Interviewer: The target is an HNH endonuclease family protein from Gammaproteobacteria: MNTRHELLMKQSTSAIDTAGNQCAVYRGRWLDPYTGKTFYEARQVDIDHLVPLRWAWDRGADQWSKAKRVQFANDEVNLFAVQASVNRQKGASGALEWLPPSKSFHCQYVARFTRVVKSYGLVLSDYEQQKFRELEEQKCRG

The starting antibody Fv, numbered sequentially along each chain, is: VH: QVQLQESGPGLVKPSQTLSLTCSFSGFSLTDIDSEVGWIRQPSGKGLEWLAYIDWLDDKYYNPSLKSRLTISKDTSKNQVSLKITSVTAADTAVYFCARAKLGRFDYWGQGTLVTVSS VL: DIQMTQSTSSLSASVGDRVTITCRASQRISNFLAWYQQKPGKAVKLLIYYTKRLQSGVPSRFSGSGSGTDYTLTISSLQQEDFATYFCQQHYNGPLTFGQGTKLEIK

Predicted structure:
């Protein structure tokens, strides 16, 4: 379930095309909320963790059971098919360090980031908590 | 290349206001997650955080000194200023500015010595 | 306020030694712990944050560990340029607070 090809199959909004007798996904339909663009070739997209694994590792995920780490890595609320070049720009950054190019997605991005952090019990400093609150208010105003 | 440099008066008389300026390059306080802070070190003593200011113009002060501190920024000049009112000999220290990242300081200036003496 | 204590003020070692510097917080800081290197006449340098995350450009001989209230900085094979004063700092709560420093000297 957790390979790139399995996730691309699950995330496609259209029938997919495979190569090598169903060994690899190469075509489908992926709406990338980070850019607002739709992609049809698998090589154009990556599966991104909204809350990156490395970011979470610094904030308590290093103490999780293997089962909880697997749950976090595969939780669909934390997964997006996004443009590969934009995913490389993001890297392991959290929402206080990087925001997606599509400004219309910022409110949802920050709100969902914050929700995943809370639901998994990731630890924030006082400064991070205040900054996330302020950022969500700023991006979701009105 | 991130660089920061402090400038200050060198010598200040008791009860006066100490004014410090941090000039920096290689980043802007308009960038998300950009913050600049002040830390001081009295001779032979440890480091004491004073204040920082972030890209949202939010200001954070050490509560023990808050009534005497004012931090401000001028984004067009890439400068951050700190004022400390009613100084005493206890304010004699090397003063550093540094780029802050959510409570940690990844690039520091060289520091400037300020002496409070009659 | 969270007090940070480095119980050893000075430590002597030789090039090639493994060195461990300790830091204790007055309360749990949830691994929000940084280490800095200070040399006379030089800018202070961030080495480690979140207990064990190396700052970009810091040599891999530096490592951090710990949890709860007890934290360590380890230098696995001491180099000539590593003789300096090392400070810990908690970045969990305000006011941000530093340890008193541990000076690492050439034996």
């Amino acid at each position: 379930m957790n390979t790139r090809h399995e996730l691309l199959m699950k995330q496609s909004t259209s029938a997919i095309d495979t190569a090598g007798n169903q060994c690899a996904v190469y075509r489908g339909r992926w709406l990338d909320p980070y850019t607002g663009k739709t992609f049809y070739e698998a090589r154009q997209v990556d599966i991104d963790h909204l809350v990156p694994l490395r970011w979470a590792w610094d904030r308590g995920a290093d103490q999780w059971s293997k089962a909880k780490r697997v749950q976090f890595a595969n939780d669909e609320v934390n997964l997006f098919a996004v443009q590969a070049s934009v995913n490389r720009q993001k890297g392991a950054s959290g929402a206080l360090e990087w925001l997606p190019p599509s400004k219309s997605f910022h409110c949802q991005y920050v709100a969902r980031f914050t929700r995943v952090v809370k639901s998994y019990g990731l630890v924030l400093s006082d400064y991070e908590q205040q900054k996330f609150r302020e950022l969500e208010e700023q991006k979701c105003r009105g | 290349q991130v660089q920061l440099q402090e400038s200050g008066p060198g010598l200040v008389k008791p009860s006066q206001t100490l004014s410090l300026t941090c000039s920096f390059s290689g980043f802007s306080l308009t960038d998300i997650d950009s913050e600049v802070g002040w830390i001081r070190q009295p001779s032979g003593k440890g480091l004491e955080w004073l204040a920082y200011i972030d890209w949202l113009d939010d200001k954070y002060y050490n509560p023990s000194l808050k009534s005497r501190l004012t931090i401000s920024k001028d984004t067009s000049k890439n400068q951050v200023s700190l004022k400390i009112t009613s100084v005493t000999a206890a304010d004699t220290a090397v003063y550093f500015c540094a780029r802050a990242k959510l409570g940690r300081f990844d690039y520091w200036g060289q520091g400037t010595l300020v002496t409070v003496s009659s | 306020d969270i007090q940070m204590t480095q119980s050893t003020s000075s430590l002597s070692a030789s090039v090639g030694d493994r060195v461990t510097i300790t830091c204790r917080a007055s309360q749990r800081i949830s691994n929000f712990l940084a280490w800095y290197q200070q040399k006379p006449g030089k800018a202070v340098k961030l080495l480690i944050y979140y207990t064990k995350r190396l700052q970009s450009g810091v040599p891999s001989r530096f490592s951090g560990s710990g949890s709860g209230t007890d934290y360590t900085l380890t230098i696995s094979s001491l180099q000539q340029e590593d003789f300096a004063t090392y400070f810990c700092q908690q970045h969990y709560n305000g006011p941000l607070t530093f340890g008193q420093g541990t000076k690492l000297e050439i034996k």

Designer: All the structures and binding effects we discuss are computed, and none is measured.

Interviewer: The first step is VL R53K. What does the arginine touch?

Designer: It forms a salt bridge with target D58, rests against target R54 and hydrogen-bonds to that residue's backbone. With lysine, predicted affinity falls sharply. No reliable pose emerges, but positive charge alone seems insufficient to replace arginine's broad guanidinium group.

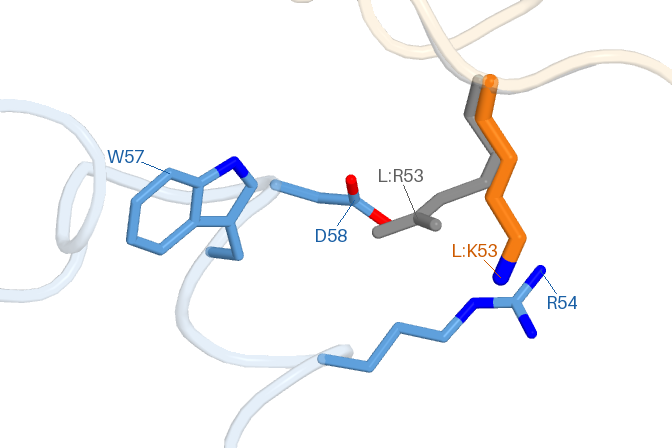
VL R53K overlaid on the earlier pose, with the old side chain gray, the new one orange and target R54, W57 and D58 blue. Dashes in these pictures mark polar contacts in a single prediction; the text goes by what most predictions agree on, which may be fewer bonds.

Interviewer: What about VH D54S?

Designer: The aspartate pairs with target K131, although it also sits near the like-charged target E134. Serine is disfavored by the calculation. Its pose is uncertain, but losing the salt bridge probably outweighs any relief from repulsion.

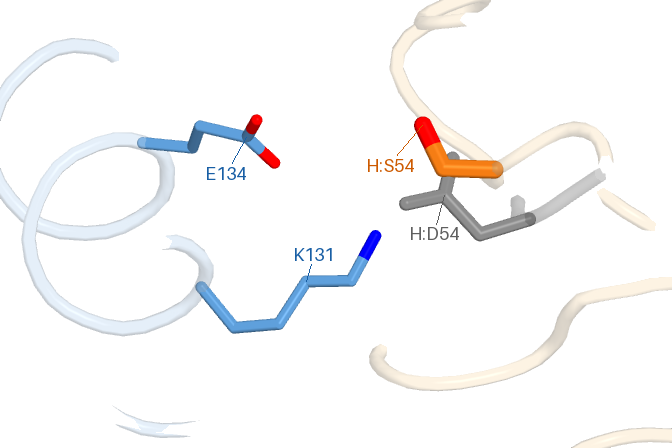
VH D54S beside target K131 and E134.

Interviewer: And VL H91Y?

Designer: The histidine only grazes target S125. Predicted affinity increases, making this the working design. Tyrosine just brushes target S125 and Y127, while the VL G94 backbone gains a hydrogen bond to target Y127 and VL R53 loses its bond to the target backbone. The benefit may be indirect, through the seating of CDR-L3.

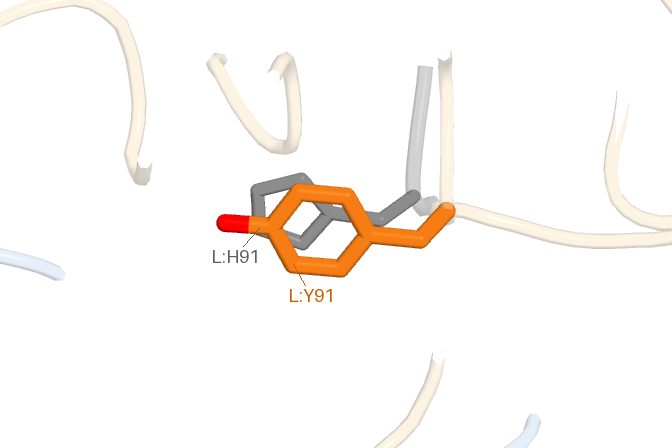
VL H91Y, with no target residue close enough to draw.

Interviewer: How does VL F32V fare?

Designer: The phenylalanine lies across target loop residues V123, L124 and S125. Valine is inferior by the score. It keeps only a faint contact with target S125, and is probably too short to cover the loop.

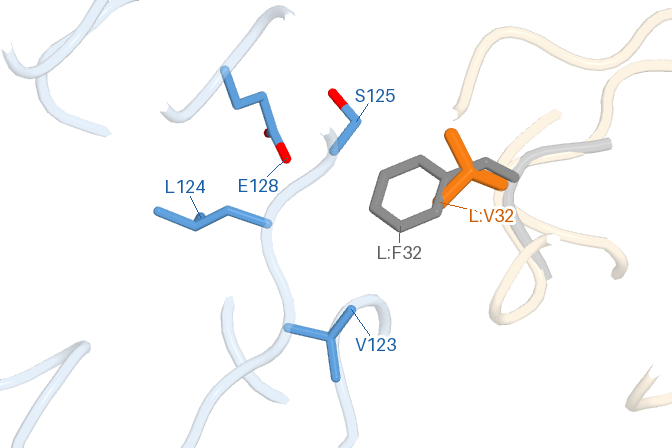
VL F32V with target V123, L124, S125 and E128.

Interviewer: What happens with VL Y92D?

Designer: The tyrosine leans on target S125, and its backbone hydrogen-bonds to that of target D126. Predicted affinity decreases greatly. Without a dependable pose, I can only suggest that losing the ring and adding an acid near target D126 both hurt.

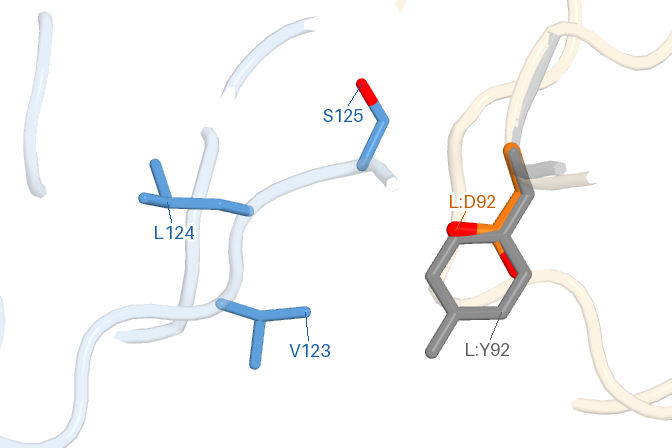
VL Y92D overlaid on the earlier pose, near target V123, L124 and S125.

Interviewer: And VL S30E, in CDR-L1?

Designer: The serine scarcely reaches target V123. This mutation is strongly disfavored by the calculation. Glutamate makes fuller contact with that valine, so the contacts do not readily explain the loss, though a charge against a hydrophobic side chain may be costly.

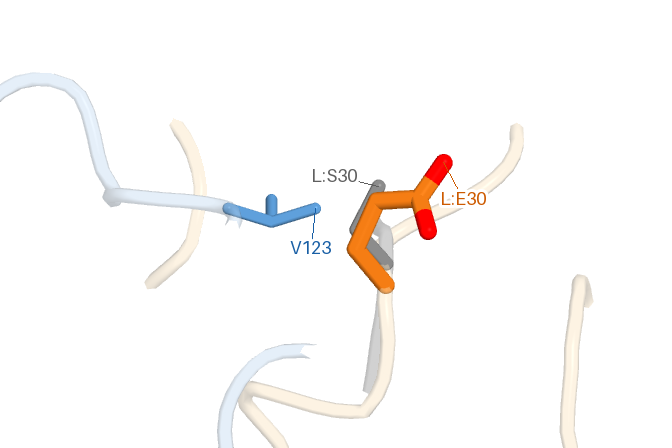
VL S30E next to target V123.

Interviewer: What does VH D54V do?

Designer: The working design still has the aspartate paired with target K131. Predicted affinity falls steeply with valine, and the complex cannot be placed with confidence. Both serine and valine remove the charge, suggesting that it matters; valine also gives up side-chain hydrogen bonding.

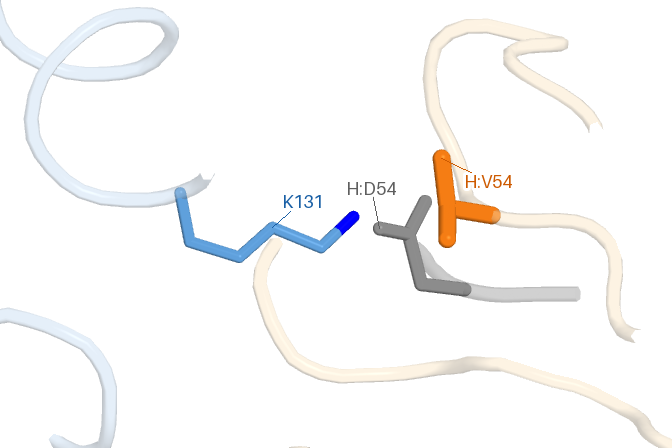
VH D54V facing target K131.

Interviewer: How about VL Y50G?

Designer: The tyrosine sits against target helix residues D58 and R59, hydrogen-bonding to the latter. With glycine, predicted affinity decreases. The position has no lasting target contact, and VL K52 loses its salt bridge to target D62. The ring likely helps hold CDR-L2 against this helix.

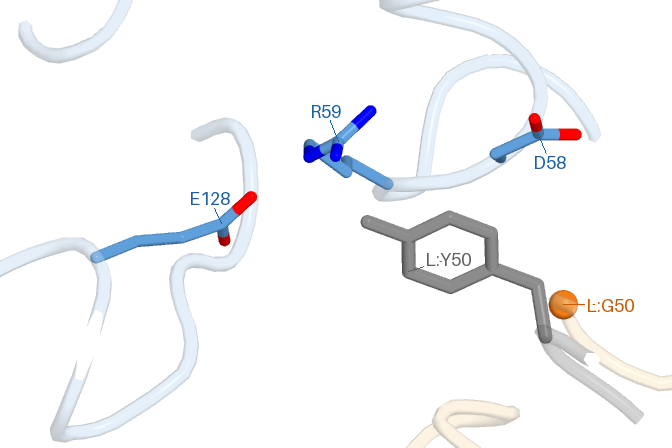
VL Y50G with target D58, R59 and E128.

Interviewer: What comes of VH Y60I?

Designer: This tyrosine contacts target Y127, Q130 and K131, with a hydrogen bond to the glutamine. Predicted affinity is about unchanged, and the working design keeps tyrosine. Isoleucine merely skims target Q130, while target K131 gains a salt bridge with VH D58 and loses one with VH E35. That rearrangement may compensate for the missing ring.

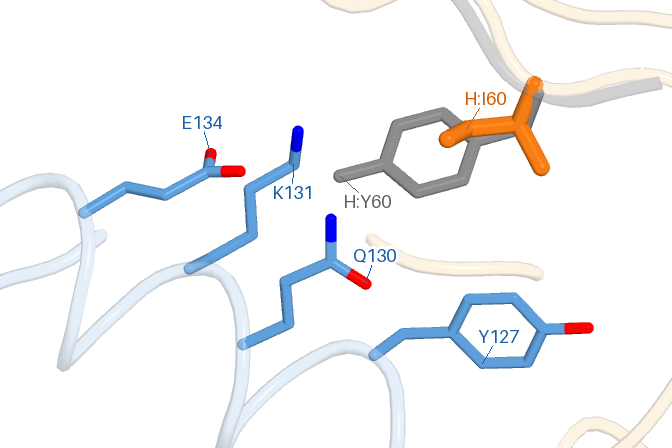
VH Y60I alongside target Y127, Q130, K131 and E134.

Interviewer: And VH D33G?

Designer: The aspartate presses against target E97. Predicted affinity rises sharply, and the mutation joins the working design. Glycine forms a backbone-to-backbone hydrogen bond with target L96. VH E35 and VH D54 gain hydrogen bonds to target Y127, while target K131 loses some contacts, including its bridge to VH E35. Removing an acid from beside another acid plausibly lets the backbones approach.

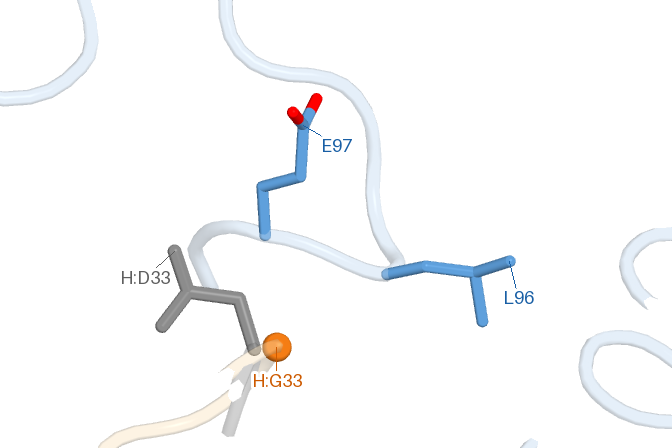
VH D33G beside target L96 and E97.

Interviewer: How does VL F32L compare?

Designer: The phenylalanine still spans target V123, L124 and S125. Leucine is inferior by the score. Of those three it holds only the serine, against which VL Y92 no longer packs. Together with the valine result, this suggests that the loop suits a broad ring better than an aliphatic side chain.

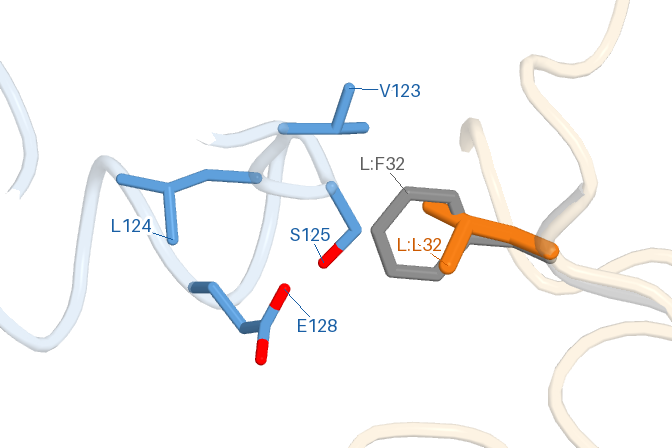
VL F32L near target V123, L124, S125 and E128.

Interviewer: What about VH L102D, in CDR-H3?

Designer: The leucine nestles among target L96, Y127 and E128. The calculation heavily disfavors aspartate. It gains a salt bridge with target R59, but lies close to target E97 and E128. Repulsion and lost hydrophobic packing probably overwhelm the new ion pair.

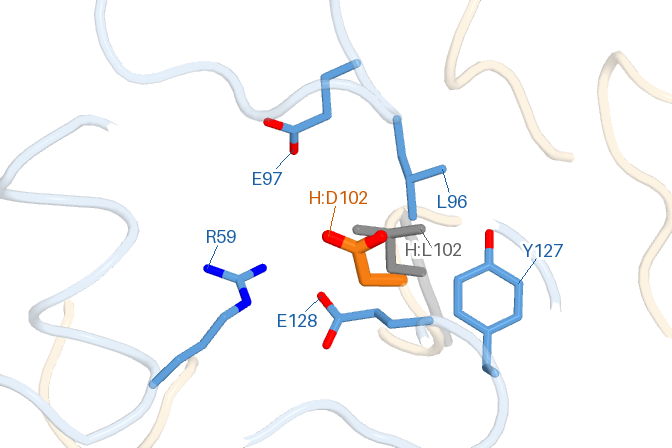
VH L102D among target R59, L96, E97, Y127 and E128.

Interviewer: And the step to VH E35Q?

Designer: The glutamate touches target Y127 and hydrogen-bonds to it. Glutamine is superior by the score and is carried forward. It keeps both interactions, while VH Y60 gains packing with target Q130, VH L102 reaches target E97, and the VL G94 backbone bonds to target D126. With the bridge to target K131 already gone, a neutral amide may do the same job at a lower cost of shedding water.

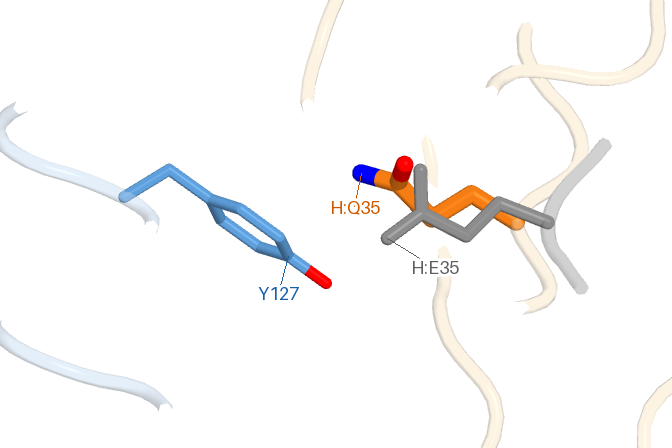
VH E35Q against target Y127.

Interviewer: What does VH I32F give?

Designer: The isoleucine rests on target L96, E97 and L99. Predicted affinity holds roughly level, so isoleucine stays. Phenylalanine additionally reaches target A95, W98 and L135, but VH G33 loses its backbone bond to target L96. The gain and loss may cancel.

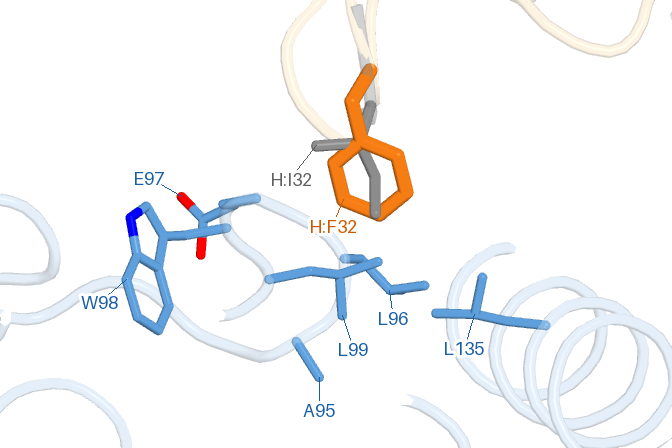
VH I32F with target A95, L96, E97, W98, L99 and L135.

Interviewer: How about VL N93K?

Designer: The asparagine lies against target D126. The score rates the two about equal, and the working design keeps asparagine. Lysine touches the same residue without forming a salt bridge, which may be why its charge adds nothing evident.

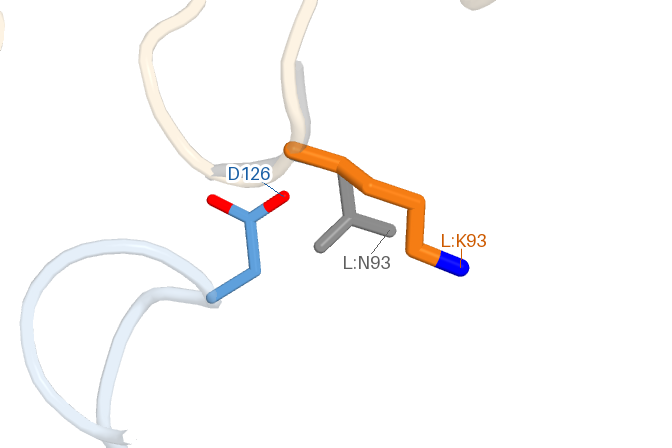
VL N93K next to target D126.

Interviewer: And VH D58R?

Designer: The aspartate forms a salt bridge with target K131, close to the like charge of target E134. Predicted affinity falls by a wide margin. Arginine pairs with target E134 instead, but VH Q35 and VH D54 both lose their hydrogen bonds to target Y127. Switching partners appears to disturb a more valuable network.

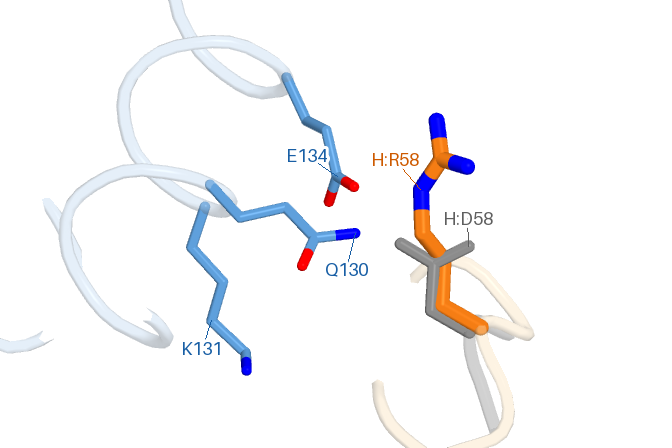
VH D58R near target Q130, K131 and E134.

Interviewer: Which design ranks highest overall?

Designer: The one carrying VL H91Y + VH D33G + VH E35Q. It is far superior to the start by the score, and its interface is confidently predicted: VH: QVQLQESGPGLVKPSQTLSLTCSFSGFSLTDIGSQVGWIRQPSGKGLEWLAYIDWLDDKYYNPSLKSRLTISKDTSKNQVSLKITSVTAADTAVYFCARAKLGRFDYWGQGTLVTVSS VL: DIQMTQSTSSLSASVGDRVTITCRASQRISNFLAWYQQKPGKAVKLLIYYTKRLQSGVPSRFSGSGSGTDYTLTISSLQQEDFATYFCQQYYNGPLTFGQGTKLEIK

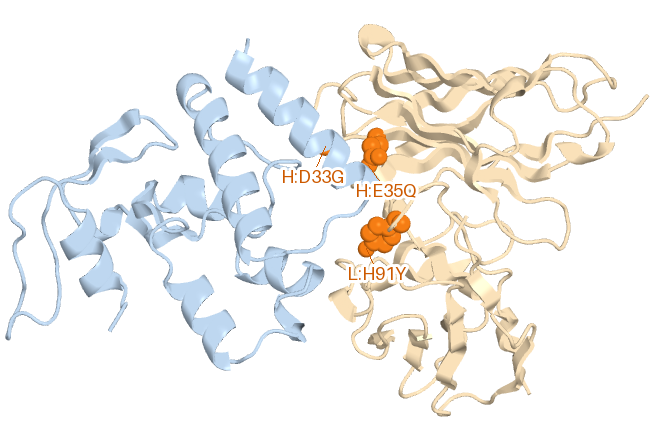
The final complex, with the target pale blue, the binder pale orange and side chains that differ from the start as orange spheres.

Interviewer: What does this target want from a binder?

Designer: Around target Y127 and K131, the predictions favor a polar network, with a neutral amide at VH 35 and aspartates at VH 54 and VH 58. Near target L96 and E97, they favor glycine at VH 33 and hydrophobic side chains at VH 32 and VH 102.

On VL, they prefer aromatic rings at 32, 91 and 92, near the target stretch from V123 to Y127. They also prefer VL Y50 and VL R53 against the target helix bearing R54, D58 and R59. VH 32, VH 60 and VL 93 each tolerate the one replacement tried.

The predictions argue against shrinking VL F32 or VL Y50, and against acids at VH 33, VH 102, VL 30 or VL 92. They also give no reason to add a salt bridge at the expense of existing packing or hydrogen bonds.